# Designing an antibody Fv against PrGVORF18

The target is PrGVORF18, a Betabaculovirus protein, or possibly one domain of it.

Target sequence: MLSLSINVQNNIIPILYVNDKIYFGLTEIQEYFNLTYNNCYIDSFKCGDIVNETTKFDNNKLFITETGLVLLLERKNIHYNCYWFIISIAKNVINSFNNNENNTCDDDAVISILKTIDDNVKIIKDYVTVMPV

Starting antibody Fv: VH: EVQLQESGPSLVKPSQTLSLTCSVTGDSVTSNAWSWIRKFPGNKLEYMGYIDQSGSTFYHPSLKSRISITRDTSKNQHYLQLSSVTTEDTATYYCANNFLQYWGEGTLVTVSA VL: DIVLTQSPATLSVTPGDSVSLSCRASQSVSIYLHWYQQKSHESPRLLIKYIDIRVSGIPSRFSGSGSGTDFTLSINSVETEDFGMYFCQQRSNPALTFGGGTKLEIK

Predicted complex (target, then binder):
């Protein structure tokens, strides 16, 4: 299990990685995209239902899966160009931690992640910060 | 309901520029991203590129020196231009929304001397 | 480019048969694998998005499965209106690609 946050344009987005699934903090996603809360039909999960162990997050804090995220944004007619880099950053950061058995994040690993993001999305690296939870 | 309709010439000569129009109804051209896809003889589909809500574009690398996708917000249309065409550009051309769920009817363009 | 390899190229079946169409990606496409049907003289029709989510209005006999690089479209009890071409499509990056297609035809 990984628990971390990414900073995208001064917006902190919590992430959980459990059983090969990525979960995004629902409130922070809604704030990032300026979404009006719709109380019906967001497929979300409580932190306490995702993980068996204590995290920094409240057990009642809501998260959504990658699939839940893309479906939510499709319903709001938000194009993948506006959010794809968030998903890409999250996956690259998770892959970096999983591939580094020492759990160290050095400058070369960070540079490799940023280069991969640059290949797919321009103008992200000035606003992205990886923060352990 | 979003509806898309391609229009333009059905015959283009080699070395000319192919120009197609996609007319959008049921939505604003600035409220979505719009894609162009073509289908070659033999049922091969090729994604060509998109124009997003900000007017930024993506072009498939094999086409990037020859392709232009633009839009006109007052006419609610977006456009494909493909320069220096050859007979290998003969295909049915489709416009579609960003999620490739809503497609136009397609228009066959033949490149022939 | 991410290459999608579809197999078989052609399936000849009798209505009522159940079939599976394969799509293999040259690298992981995560959840971004979609299925289209295209009948003669028609535009492509989206059937399944994000591996296994049926689009509204698509009959329940269509289902998708798979993960990462290996994906399957299943049709339980093929009906006469199901004959045509089937394409997989990936969207794991902006350079979207399609598979070469599987033709489903009457035996």
């Amino acid at each position: 299990m990984l628990s971390l946050s990414i900073n995208v344009q001064n917006n902190i987005i919590p992430i959980l990685y459990v059983n090969d699934k990525i979960y995004f903090g629902l409130t922070e996603i809604q704030e990032y995209f300026n979404l009006t809360y719709n109380n019906c039909y967001i497929d979300s999960f409580k932190c306490g239902d995702i993980v068996n162990e204590t995290t920094k997050f409240d057990n009642n804090k809501l998260f959504i899966t990658e699939t839940g995220l893309v479906l939510l944004l499709e319903r709001k007619n938000i194009h993948y160009n506006c959010y794809w880099f968030i998903i890409s950053i999250a996956k690259n950061v998770i892959n970096s931690f999983n591939n580094n058995e020492n759990n160290t994040c050095d400058d070369d690993a960070v540079i490799s992640i940023l280069k991969t993001i640059d290949d797919n999305v321009k103008i992200i690296k000035d606003y992205v910060t990886v923060m352990p939870v | 309901e979003v509806q898309l309709q391609e229009s333009g010439p059905s015959l283009v000569k080699p070395s000319q520029t192919l120009s197609l129009t996609c007319s959008v109804t049921g939505d604003s051209v600035t409220s979505n991203a719009w894609s162009w896809i073509r289908k070659f003889p033999g049922n091969k589909l090729e994604y060509m590129g998109y124009i997003d809500q900000s007017g930024s574009t993506f072009y498939h690398p094999s086409l990037k020196s020859r392709i232009s996708i633009t839009r006109d917000t007052s006419k609610n249309q977006h456009y494909l231009q493909l320069s220096s065409v050859t007979t290998e550009d003969t295909a049915t051309y489709y416009c579609a929304n960003n999620f490739l769920q809503y497609w136009g009817e397609g228009t066959l363009v033949t490149v022939s001397a | 480019d991410i290459v999608l390899t579809q197999s078989p190229a052609t399936l000849s079946v009798t209505p009522g048969d159940s079939v599976s169409l394969s799509c293999r990606a040259s690298q992981s496409v995560s959840i971004y694998l979609h299925w289209y049907q295209q009948k003669s003289h028609e535009s492509p029709r989206l059937l399944i998005k994000y591996i296994d989510i049926r689009v509204s209005g698509i009959p329940s006999r269509f289902s998708g499965s798979g993960s990462g690089t290996d994906f399957t479209l299943s049709i339980n009890s093929v009906e006469t209106e199901d004959f045509g071409m089937y394409f997989c499509q990936q969207r794991s990056n902006p350079a979207l690609t399609f598979g070469g297609g599987t033709k489903l035809e009457i035996k």

The site spans helical residues from Glu66 to Lys91 and a loop containing Asn77, Ile78 and His79. Binder residues carry H: (heavy chain) or L: (light chain) and are numbered sequentially along each chain; target residues have no prefix.

All complexes here are modeled, and all binding outcomes are predicted rather than measured. Each candidate is made from and compared with the reference, the best design so far.

## Candidate 1

What does H:Asn98Leu do? This CDR-H3 asparagine hydrogen-bonds to His79 and packs against it.

Prediction: The mutation is strongly deleterious, leaving no reliable binding pose. Leucine is similar in size but nonpolar, which suggests that polarity matters beside His79.

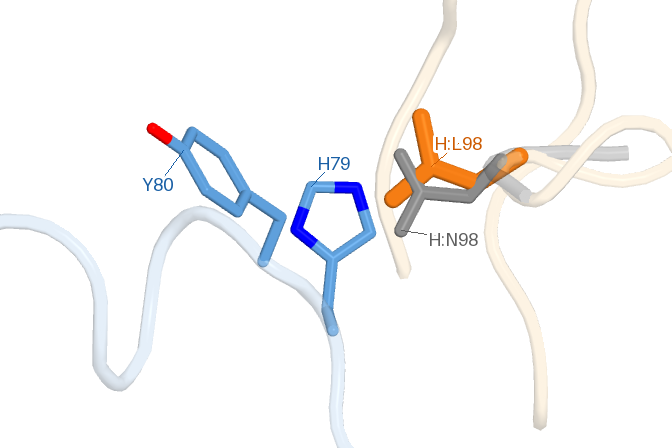
H:Asn98Leu near His79 and Tyr80, with the old side chain gray, the new one orange and target residues blue. Dashes in these pictures mark polar contacts in a single prediction; the discussion ignores those that don't recur across predictions.

## Candidate 2

How does H:Asn98His + L:Ile31Tyr + L:Pro94Ile fare? H:Asn98 bonds to His79, L:Ile31 rests on Glu66 and Thr67, and L:Pro94 lies against Trp84.

Prediction: Affinity falls sharply, and the Fv cannot be placed with confidence. All three replacements add bulk, so crowding is plausible.

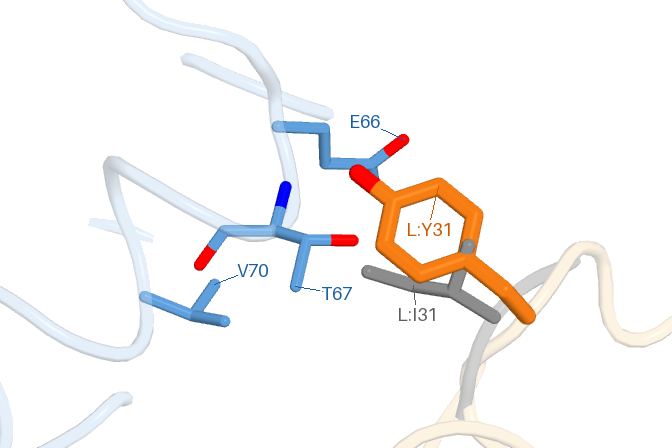
L:Ile31Tyr overlaid on the reference pose, near Glu66, Thr67 and Val70.

## Candidate 3

What follows from L:Arg91Ser? The CDR-L3 arginine packs against Tyr80.

Prediction: The mutation is beneficial and enters the reference. Serine only grazes Tyr80, so the gain may come from removing a long, charged side chain from a tight spot.

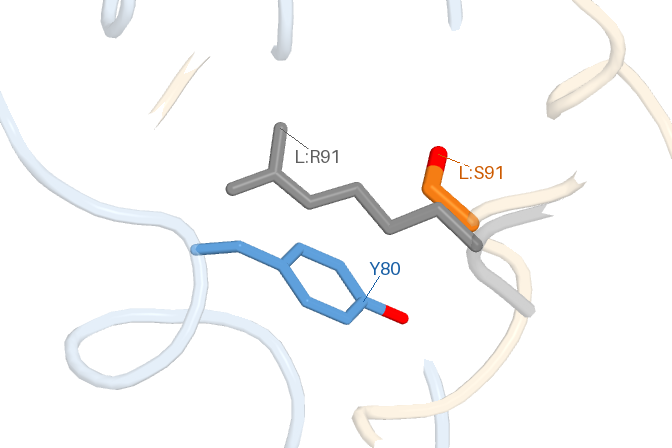
L:Arg91Ser beside Tyr80.

## Candidate 4

What about H:Tyr50Thr + L:Ile31His? H:Tyr50 in CDR-H2 lies against His79 and Asn81, while L:Ile31 contacts Glu66 and Thr67.

Prediction: The pair is strongly deleterious, with no dependable pose. Threonine may be too short to replace the ring's packing, though either mutation could be responsible.

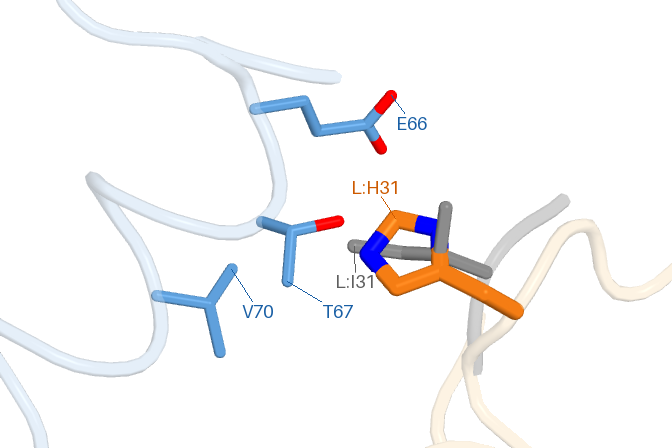
L:Ile31His near Glu66, Thr67 and Val70.

## Candidate 5

How does H:Gln53His + L:Ile31Arg + L:Ser91Trp compare? H:Gln53 brushes Asn77 and His79, L:Ile31 sits on Glu66 and Thr67, and L:Ser91 skims Tyr80.

Prediction: Affinity drops steeply, and no convincing complex emerges. Tryptophan may overfill the space by Tyr80, but its effect is not isolated.

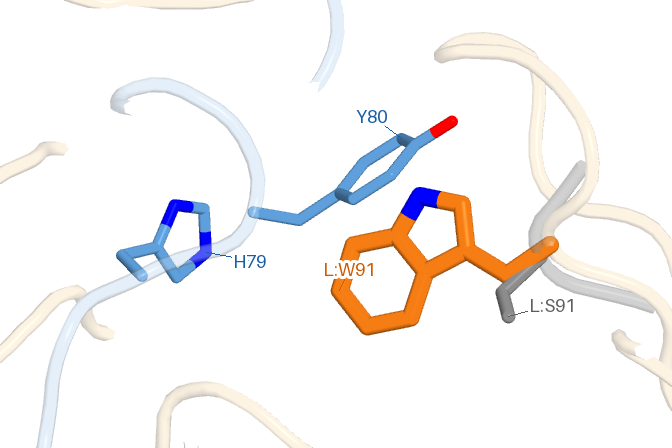
L:Ser91Trp overlaid on the reference pose, near His79 and Tyr80.

## Candidate 6

What happens with H:Phe99Lys? The CDR-H3 phenylalanine packs against Glu74.

Prediction: Affinity falls, even though lysine keeps that contact and adds a salt bridge to Glu74. An exposed ion pair may not repay the loss of a rigid aromatic ring.

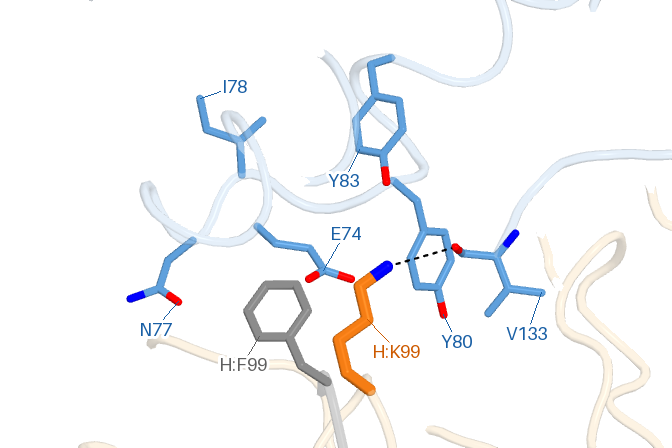
H:Phe99Lys with Glu74, Asn77, Ile78 and Tyr80.

## Candidate 7

What does H:Asp52Ser + H:Phe99Tyr + L:Tyr50Ser do? H:Asp52 hydrogen-bonds to Asn81, and H:Phe99 contacts Glu74. L:Tyr50 covers Val70, Leu71 and Glu74, bonding to the last.

Prediction: The set is strongly deleterious and its pose uncertain. Two serines probably strip away useful contacts, so this says little about tyrosine at H:99.

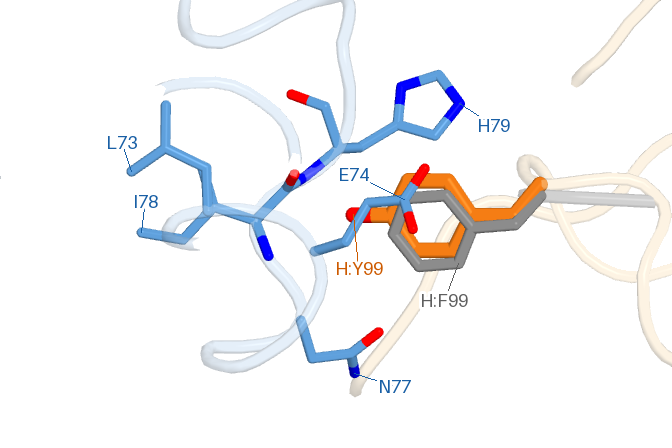
H:Phe99Tyr overlaid on the reference pose, near Leu73, Glu74 and Ile78.

## Candidate 8

What comes of H:Asn98Asp + H:Phe99His + H:Gln101Ser? Within CDR-H3, H:Asn98 rests on His79, H:Phe99 rests on Glu74, and H:Gln101 has no lasting target contact.

Prediction: The combination is neutral and is not kept. Aspartate, shaped like asparagine, still packs on His79. Histidine gains a hydrogen bond to Glu74, perhaps offset by the H:Ser31 backbone losing its bond to Asn77.

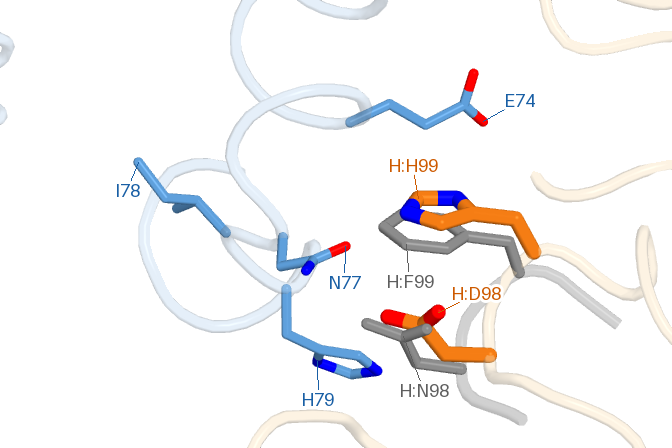
H:Phe99His + H:Asn98Asp near Glu74, Asn77 and His79.

## Candidate 9

How does H:Phe99Tyr + L:Tyr32Val fare? H:Phe99 contacts Glu74, while L:Tyr32 in CDR-L1 bonds to Glu66 and packs against it and Val70.

Prediction: Affinity rises, and both mutations carry forward. H:Tyr99 reaches Tyr80 as well as Glu74, and L:Val32 meets Tyr83. L:Tyr50 gains contact with Tyr80, and H:Tyr50 with Trp84. Together the mutations seem to favor packing on the target's aromatic residues.

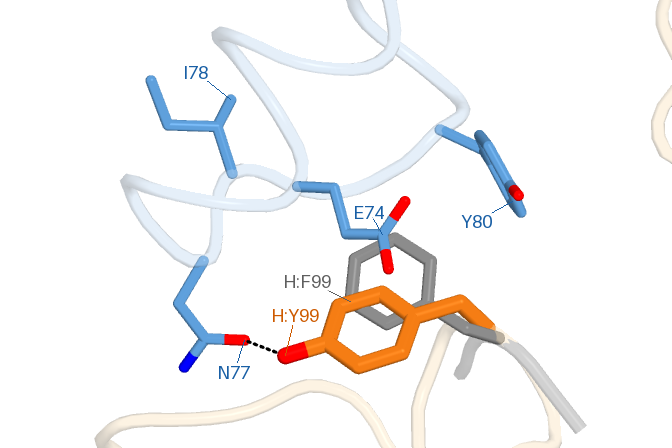
H:Phe99Tyr with Glu74, Asn77, Ile78 and Tyr80.

## Candidate 10

What about H:Asn98Gly + L:Ile53Val + L:Ser91Arg? H:Asn98 bonds to His79, and L:Ile53 touches Leu71. L:Ser91 now packs against Tyr80, its backbone bonding to Trp84.

Prediction: Affinity falls heavily, with no trustworthy pose. Glycine removes the side chain facing His79, and arginine reverses an earlier gain; both are likely contributors.

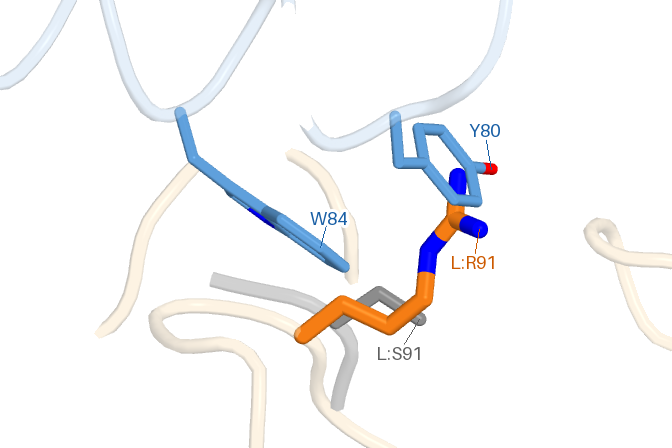
L:Ser91Arg overlaid on the reference pose, near Tyr80 and Trp84.

## Candidate 11

What follows from H:Asn32Gln + H:Asn98Gly + L:Ser91Gly? H:Asn32 lightly touches Asn77, H:Asn98 bonds to His79, and L:Ser91 contacts Tyr80 and Trp84.

Prediction: These mutations are strongly deleterious, and the model settles on no clear arrangement. The glycines give up contacts and may loosen both CDR3 loops.

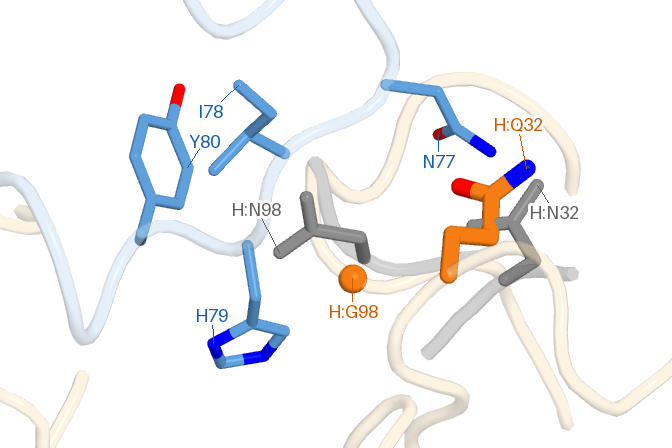
H:Asn98Gly + H:Asn32Gln overlaid on the reference pose, near Asn77, His79 and Tyr80.

## Candidate 12

What does L:Tyr50Val + L:Ile53Val + L:Val55Glu do in CDR-L2? L:Tyr50 packs on Val70, Leu71 and Tyr80 and bonds to Glu74 and Tyr80. L:Ile53 touches Leu71, and L:Val55 makes no steady contact.

Prediction: The trio is beneficial and joins the reference. L:Val50 fits against Thr67, Val70 and Leu71, L:Val53 stays on Leu71, and H:Gln101 gains a hydrogen bond to Glu74. Compact hydrophobic groups may suit this helix face. L:Glu55 brings a like charge near Glu74, so it may merely be tolerated.

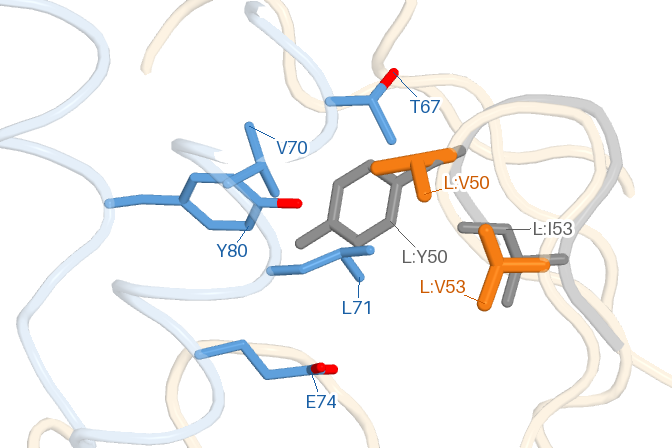
L:Tyr50Val + L:Ile53Val near Thr67, Val70, Leu71 and Glu74.

## Candidate 13

How does H:Asn98Glu + H:Tyr99Phe + L:Val32Tyr compare? H:Asn98 bonds to His79. H:Tyr99 packs on Leu73, Glu74 and Tyr80 and bonds to the Ile78 backbone. L:Val32 contacts Val70, Tyr80 and Tyr83.

Prediction: Affinity falls markedly, although glutamate still bonds to His79. Phenylalanine loses the Ile78 bond, L:Tyr32 returns to Glu66, and two CDR-H1 bonds to Asn77 disappear. Undoing candidate 9 probably hurts, and glutamate's length may too.

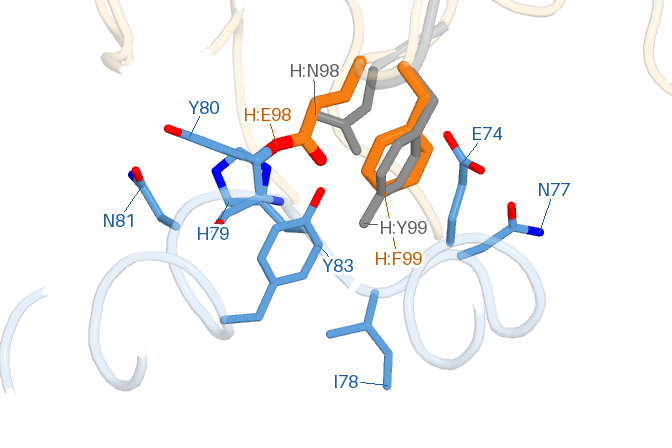
H:Tyr99Phe + H:Asn98Glu near Glu74, Ile78, His79 and Tyr80.

## Candidate 14

What happens with H:Asn98Val? The asparagine both packs against His79 and hydrogen-bonds to it.

Prediction: This single mutation is strongly deleterious. Valine keeps the packing but cannot make the bond, and L:His34 loses its bond to Tyr80. As with leucine, a nonpolar group seems a poor substitute.

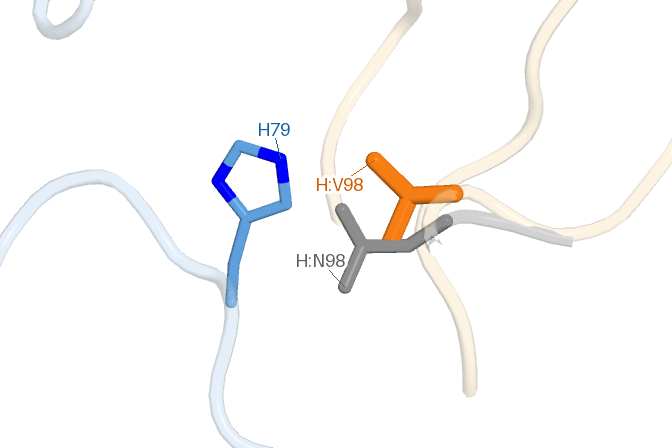
H:Asn98Val beside His79, with the old binder overlaid on the new pose.

## Candidate 15

What comes of H:Gln101Ser + L:Ser92Met + L:Leu96Phe? H:Gln101 bonds to and packs on Glu74, while L:Ser92 and L:Leu96 in CDR-L3 only graze Trp84.

Prediction: Affinity rises, making this the reference. L:Phe96 packs against Tyr80 and Trp84, the L:Met92 backbone bonds to Trp84, and L:Ser91 gains a bond to Tyr80. Closer contact with these rings plausibly outweighs H:Ser101 nearly letting go of Glu74.

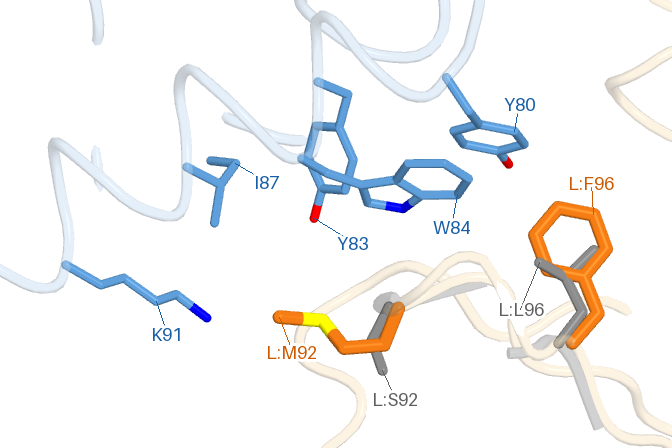
L:Ser92Met + L:Leu96Phe near Tyr80, Tyr83, Trp84 and Ile87.

## Candidate 16

What about L:Ser30Glu + L:His34Leu + L:Met92Asp? L:Ser30 hydrogen-bonds to Glu66 and Lys91, L:His34 to Tyr80, and the L:Met92 backbone to Trp84.

Prediction: The set is strongly deleterious, yielding no credible pose. Glutamate could repel Glu66, leucine cannot bond to Tyr80, and aspartate puts charge near Trp84; their shares are unknown.

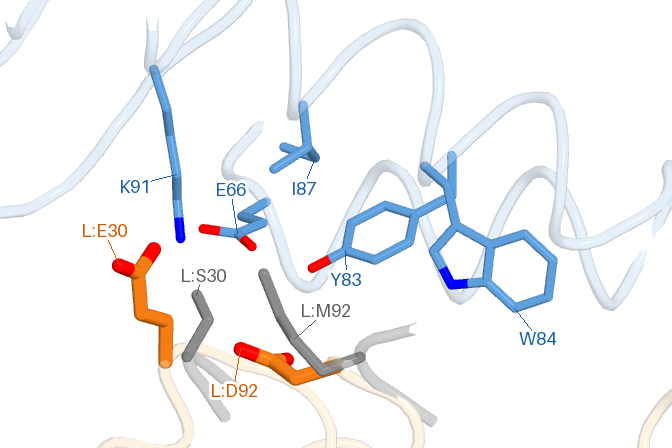
L:Met92Asp + L:Ser30Glu overlaid on the reference pose, near Glu66, Trp84 and Lys91.

## Candidate 17

What does L:Ser91Asp do? The serine packs against and bonds to Tyr80, while its backbone bonds to Trp84.

Prediction: Affinity plunges, and the pose becomes unreliable. Aspartate is larger and charged, and is probably costly to bury against Tyr80.

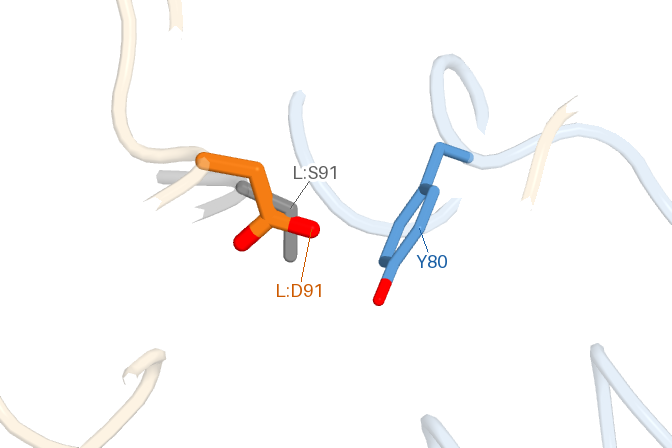
L:Ser91Asp overlaid on the reference pose, beside Tyr80.

## What does this target want from a binder?

Candidate 15, which combines the mutations of candidates 3, 9, 12 and 15, is the best design. Its predicted affinity is far above that of the start, and its interface is modeled with confidence.

Final sequence: VH: EVQLQESGPSLVKPSQTLSLTCSVTGDSVTSNAWSWIRKFPGNKLEYMGYIDQSGSTFYHPSLKSRISITRDTSKNQHYLQLSSVTTEDTATYYCANNYLSYWGEGTLVTVSA VL: DIVLTQSPATLSVTPGDSVSLSCRASQSVSIVLHWYQQKSHESPRLLIKVIDVRESGIPSRFSGSGSGTDFTLSINSVETEDFGMYFCQQSMNPAFTFGGGTKLEIK

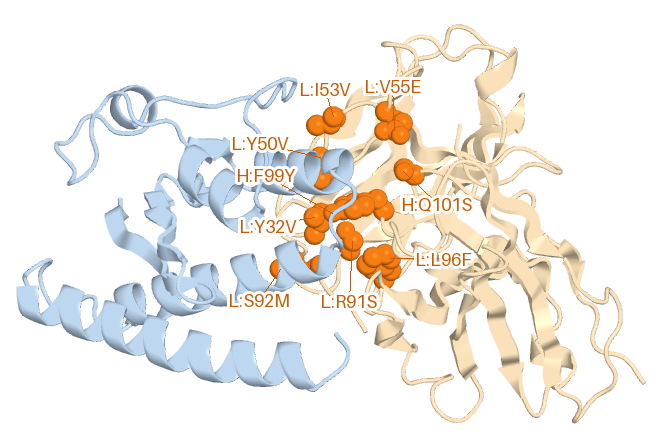
The final complex, with the target pale blue, the binder pale orange and mutated side chains as orange spheres.

The predictions favor an interface centered on His79, Tyr80 and Trp84. Single mutations give the firmest lessons: a short polar residue at H:98 facing His79, preferably asparagine; small, uncharged serine at L:91 against Tyr80; and a ring rather than lysine at H:99.

Evidence from combined mutations favors tyrosine at H:99, bonding to the Ile78 backbone, and phenylalanine at L:96 against Tyr80 and Trp84. It also supports valines at L:32, L:50 and L:53, facing Tyr83, Val70 and Leu71 respectively. H:Tyr50, L:Ser30, L:Ile31 and L:His34 seem worth keeping, though none was changed alone.

The predictions argue against nonpolar residues at H:98, charge or bulk at L:91, and trading the ring at H:99 for a salt bridge.